Engineer: The target is EthD, a protein associated with the degradation of ethyl tert-butyl ether, and the binder is a 71-residue minibinder.

Target sequence: MYTRSAIFEGRIHAGREEEFFRIVEEKLLPVWKRMPNAQAVRVMRTERTDPDAAAIIMVQEIDYPSMEAVEEALVSPVRLEGRVLTDEMMSMCDGRFYHLVYSRVA

Starting design: SEAERILDELISRPEFRAAYDRAQRRARERGVSDEEFELVAEFVASGFRDEPITERLFERAIMNLIDLLQQ

Backbone model:
């Protein structure tokens, strides 16, 4: 069992937080749910962090059955559709996003 | 354009140039024009901006998008 996570780091521009999460819910989430081989999709909005922790806006996770399944998802047109929307969304914040792929230990 | 720049940088690396050339040959066999192929390759390269990708995955992403567009 593998999970690919997208970490959205930064700060949403003042007054645009509702618009940011509306785009996530209305545009991005449907695309992420269509990712090939996806077994589950989770999106978590940061509510609180420890002092001096990285400023994380949001974490997205998608579960896959294998690394081969992850690779197939990465090269799909659905993923490219998601990237266009993600880049558009990120114009509302000062920040960046990056990915981690985890193997499930437990 | 930025898409052209991103693609040009990627295929300046020999293994990515080879993958690009293989994908282009495969696209020609399917009746895709060189102009249309360039746009597809630019879009794919832009979609991996600032992310690690192998030449194998690059070629697969191009062919997957061509398959979709030919439906």

What does the site look like?

Analyst: It is mostly helical. The target's L74, V75, P77, L80 and V84 offer nonpolar surface, R4, R79 and R83 form a positive cluster, and E71 and D87 add negative charge. The binder meets it with helix 3, helix 4 and the loop between them. All structures and binding effects here are model predictions, so experiments could tell a different story.

Engineer: What does V44P do in the binder's helix 3?

Analyst: It brings a large predicted loss. V44 only grazes the target's L80. Proline sits more firmly against it, and the binder's F48 gains L74 and V75, but its F43 loses L80 and V84. Proline lacks a backbone NH and may distort the helix.

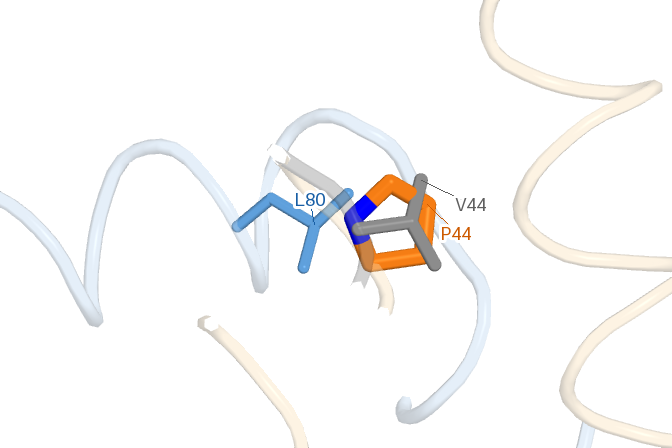
V44P beside the target's L80, with the old side chain gray, the new one orange and target residues blue. These views use one predicted model apiece and draw its polar contacts as dashes; some don't hold up in repeat predictions, and the text doesn't count them.

Engineer: And L68H, near the end of helix 4?

Analyst: The calculation favors it, and this design becomes the parent sequence. Histidine rests against the target's P77 as leucine does, while the binder's N64 loses its contact there. A flat ring may suit the proline ring, though the contacts alone don't explain the gain.

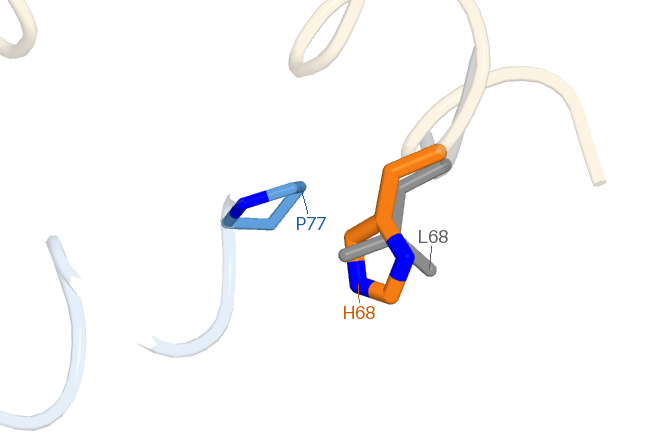
L68H with the target's P77.

Engineer: How does A61L fare in the same helix?

Analyst: It is strongly disfavored by the calculation. A61 lies against the target's V75, and with leucine the binder has no reliably predicted placement. The space probably fits little more than a methyl group.

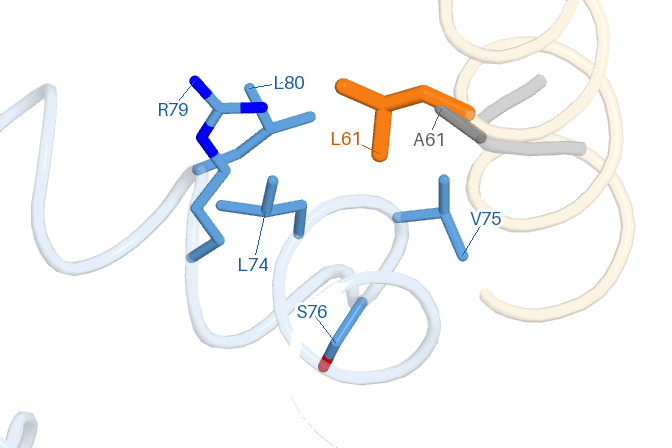
A61L with the target's L74, V75, S76, R79 and L80.

Engineer: What about N64Y, one turn along?

Analyst: The predicted loss is large. N64 hydrogen-bonds to the backbone of the target's V75, whereas the tyrosine design yields no trustworthy complex. A long aromatic side chain is probably unable to stand in for the compact amide.

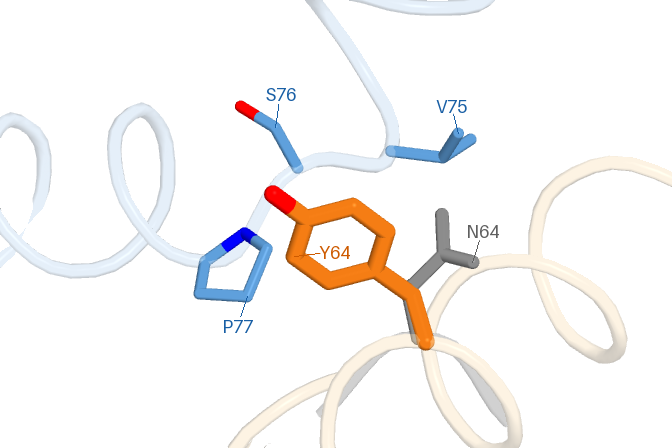
N64Y laid onto the parent's pose, with the target's V75, S76 and P77.

Engineer: What comes of R60K, also in helix 4?

Analyst: Predicted binding is essentially unchanged, so the parent sequence stays. In the parent, R60 touches the target's V75 and forms a salt bridge with E71. Lysine keeps only the V75 contact, suggesting that the bridge adds little.

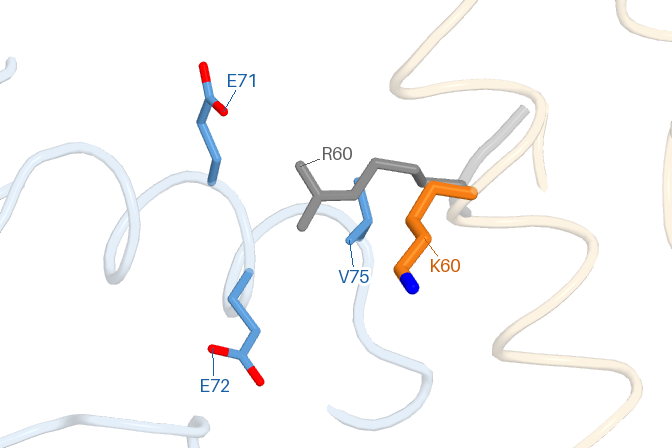
R60K with the target's E71, E72 and V75.

Engineer: Back in helix 3, what does S46N do?

Analyst: The calculation is indifferent, and the replacement is not kept. Serine and asparagine both just brush the target's R83, as expected of small polar residues at the rim.

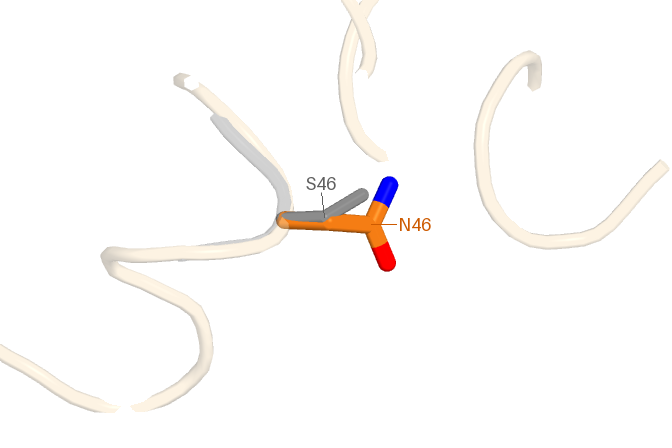
S46N, with no target residue near enough to be drawn.

Engineer: How about A61I in helix 4?

Analyst: This gives a large predicted loss. Where alanine nestles against the target's V75, isoleucine leaves the binding arrangement uncertain, as leucine does. They branch differently, so their shared bulk is the likely problem.

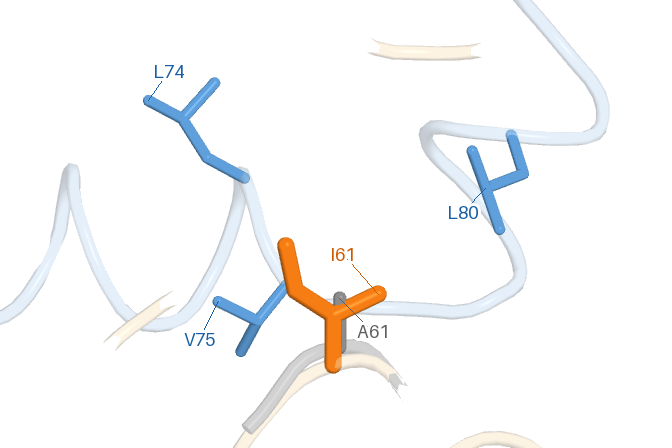
A61I with the target's L74, V75 and L80.

Engineer: And V44L in helix 3?

Analyst: The calculation heavily disfavors it. Leucine makes fuller contact with the target's L80, and the binder's F48 reaches V75, but R49 loses its backbone hydrogen bond to R83 and R60 its bridge to E71. The added bulk may shift the binder, so more local contact need not mean a better fit.

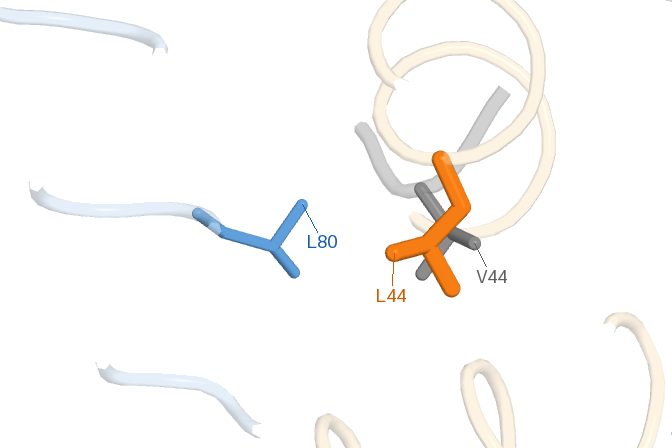
V44L with the target's L80.

Engineer: What happens with S46Y?

Analyst: There is a clear predicted loss. The light touch moves from the target's R83 to D87. The binder's D50 gains a salt bridge with R83, but R49 loses its backbone bond to that arginine. Since asparagine is tolerated, the large ring may be disturbing the neighboring loop.

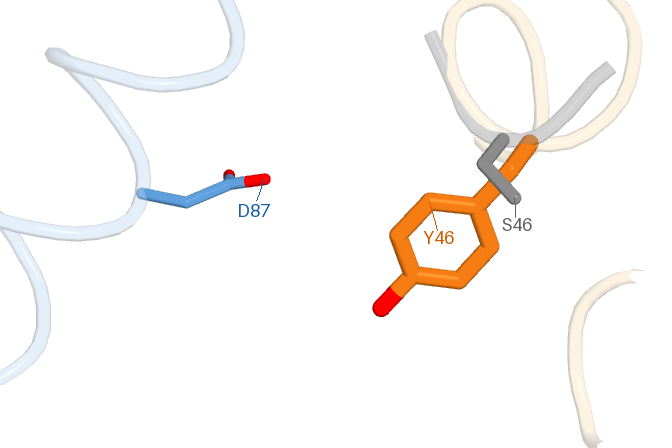
S46Y with the target's D87.

Engineer: Within that loop, what does E51M do?

Analyst: It is disfavored by the calculation. E51 forms salt bridges with the target's R4, R79 and R83, while methionine merely leans on R79. The binder's F48 gains V75, and R60 loses its bridge to E71. The likely cost is leaving the arginine cluster without its negative partner.

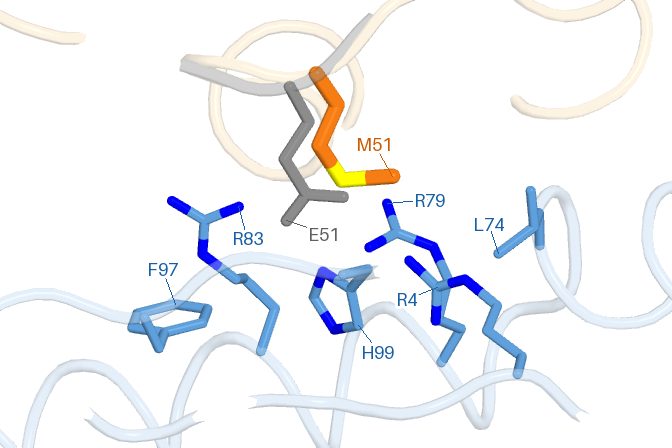
E51M with the target's R4, L74, R79, R83, F97 and H99.

Engineer: What about G47Y in helix 3?

Analyst: A large loss is predicted. The backbone of G47 hydrogen-bonds to the target's R79 and R83, and with tyrosine no dependable pose emerges. Having no side chain probably lets glycine approach closely enough for those bonds.

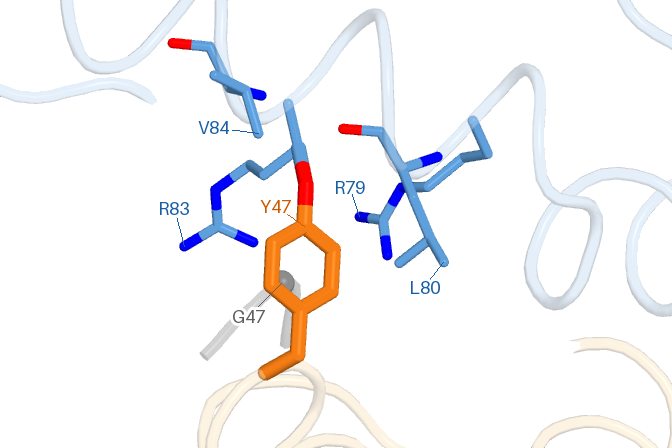
G47Y with the target's R79, L80, R83 and V84.

Engineer: And G47D at the same position?

Analyst: That too is strongly disfavored by the calculation. Aspartate keeps the backbone bond to the target's R83, trades the one to R79 for a salt bridge, and touches L80. Elsewhere, the binder's F48 gains L74, L65 gains L80, and E51 bonds to H99. However, R49's backbone bond and E51's bridge to R83 both disappear, as does R60's bridge to E71. Even a complementary charge seems not to repay the room it takes.

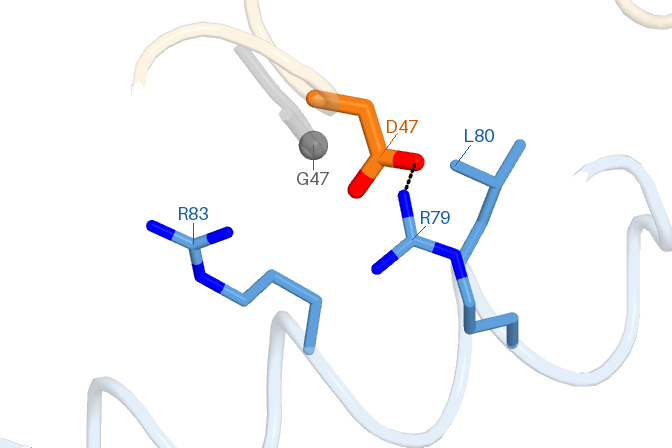
G47D with the target's R79, L80 and R83.

Engineer: How does L65W fare in helix 4?

Analyst: It comes out about level in the calculation and is not adopted. L65 only skims the target's P77 and L80 in the parent sequence, and tryptophan settles against both. The binder's F48 gains V75 and N64 regains P77, while R60 loses its bridge to E71. There appears to be room for bulk but no reward for it.

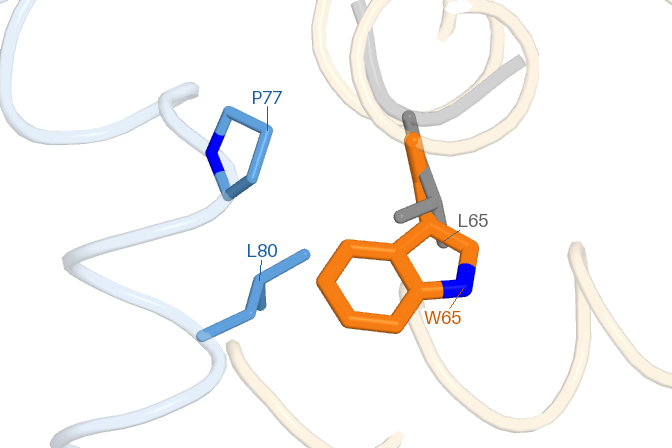
L65W with the target's P77 and L80.

Engineer: What does E51R do in the loop?

Analyst: It produces a large predicted loss. Glutamate pairs with the target's R4, R79 and R83, while the arginine design cannot be placed with confidence. Adding positive charge to that cluster would be expected to cause repulsion.

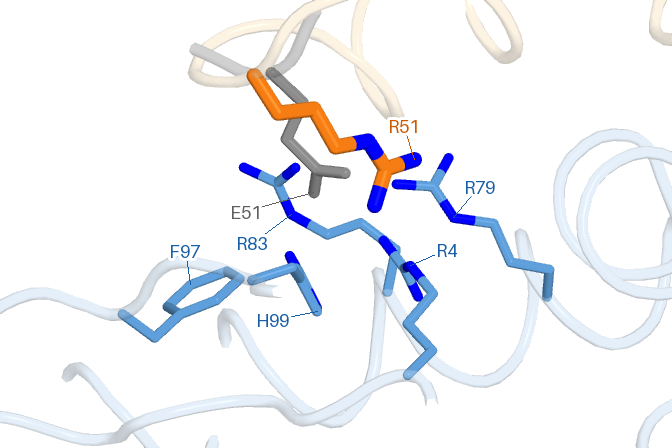
E51R laid onto the parent's pose, with the target's R4, R79, R83, F97 and H99.

Engineer: And R49T, in the same loop?

Analyst: The calculation disfavors it by a wide margin. R49 bridges to the target's D87 and bonds through its backbone to R83, despite their like charges. Threonine has only a hydrogen bond to R83. The binder's D50 gains bridges to R79 and R83, and F48 reaches L74, but E51 loses R83. Both the missing D87 bridge and the altered loop contacts may contribute.

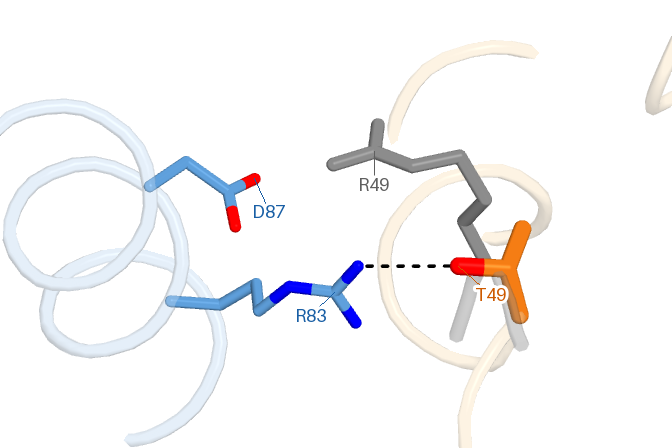
R49T with the target's R83 and D87.

Engineer: What comes of E51Q?

Analyst: The predicted loss is large. Glutamine has nearly glutamate's shape, yet the salt bridges to the target's R4, R79 and R83 give way to a hydrogen bond with R79. With methionine and arginine also losing, this points to the negative charge itself. The contacts don't show why methionine costs less.

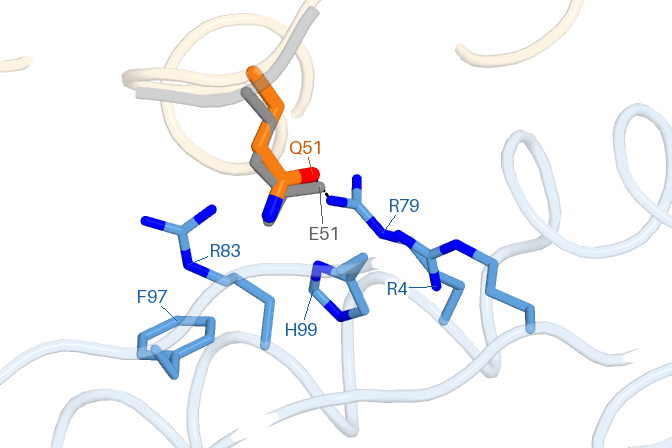
E51Q with the target's R4, R79, R83, F97 and H99.

Engineer: How about R60A in helix 4?

Analyst: The prediction hardly moves, and the parent sequence keeps R60. Alanine still touches the target's V75 but cannot bridge to E71. Together with the lysine design, this suggests that neither length nor charge matters much here.

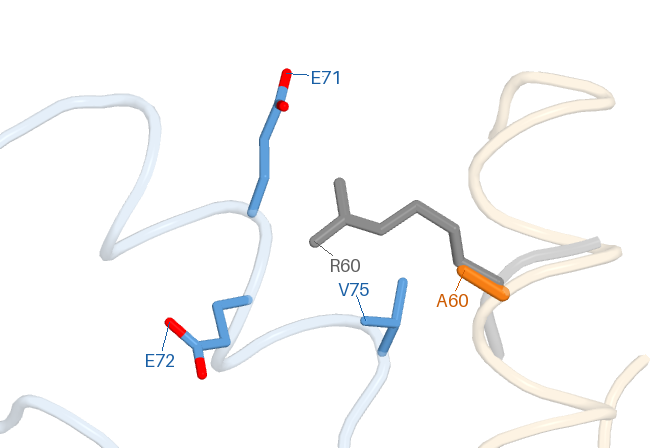
R60A with the target's E71, E72 and V75.

Engineer: What happens with V44Y in helix 3?

Analyst: It is sharply disfavored by the calculation. Valine's slight contact with the target's L80 gives way to a complex too uncertain to interpret. Given proline and leucine as well, this position seems to tolerate little change in shape, however minor its direct contact looks.

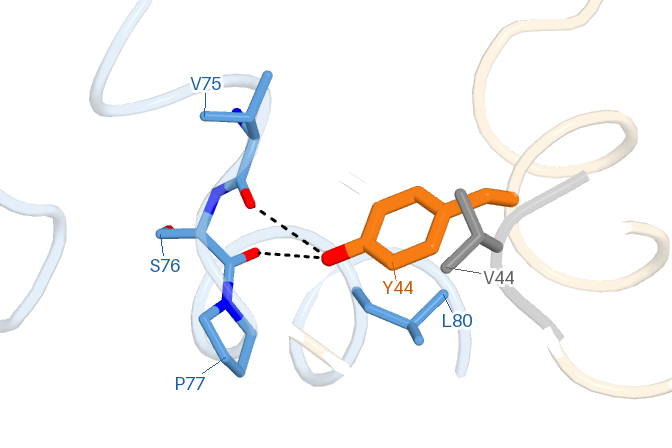
V44Y with the target's V75, S76, P77 and L80.

Engineer: And L57M in helix 4?

Analyst: It gives a predicted gain and joins L68H in the parent sequence. Methionine keeps leucine's contacts with the target's E71 and V75 and adds L74, while the binder's N64 regains P77. The flexible, unbranched chain probably reaches nonpolar surface that leucine misses.

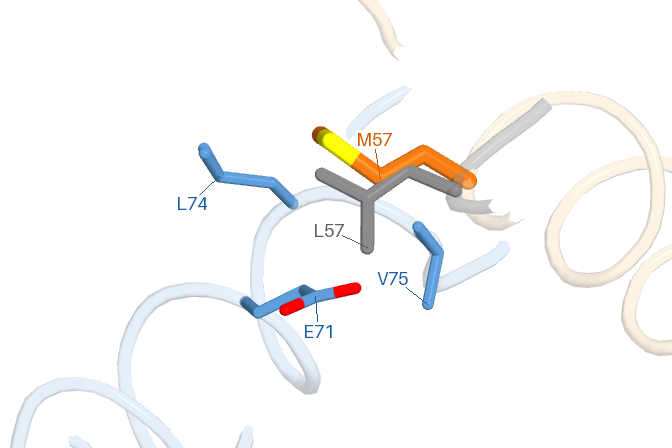
L57M with the target's E71, L74 and V75.

Engineer: Which design is best overall?

Analyst: The one carrying L57M and L68H. It shows a large predicted gain over the start, and its interface is modelled with confidence.

Final design: SEAERILDELISRPEFRAAYDRAQRRARERGVSDEEFELVAEFVASGFRDEPITERMFERAIMNLIDHLQQ

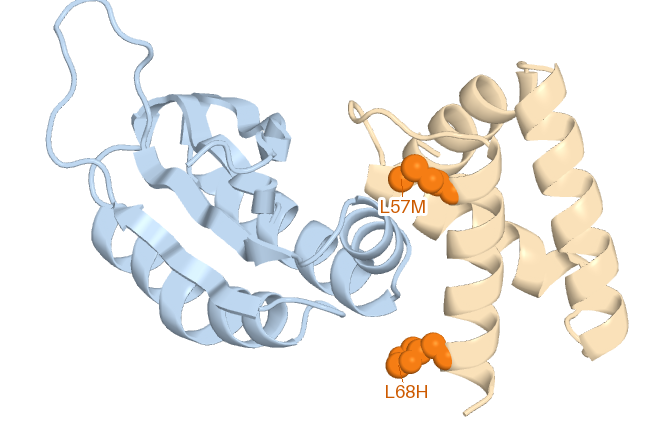
The final complex, with the target pale blue, the binder pale orange and the side chains that differ from the start as orange spheres.

Engineer: So what does this target want from a binder?

Analyst: At the charged patch, the predictions favor glutamate at binder position 51 facing the target's R4, R79 and R83, glycine at 47 for a close backbone approach, and arginine at 49 reaching D87. Along the nonpolar stretch, they favor flexible methionine at 57 against L74 and V75, tiny alanine at 61 against V75, asparagine at 64 bonding to that valine's backbone, and histidine at 68 on P77. The binder's F43 covers L80 and V84, F48 lies against R79, and R56 pairs with E71, though no replacement tests these.

Binder positions 60 and 65 accept the changes tried without predicted benefit, and 46 accepts a small polar residue. The calculations argue against proline or extra bulk in place of V44, larger side chains at 47 and 61, tyrosine at 46 or 64, threonine at 49, and any loss of the negative charge at 51.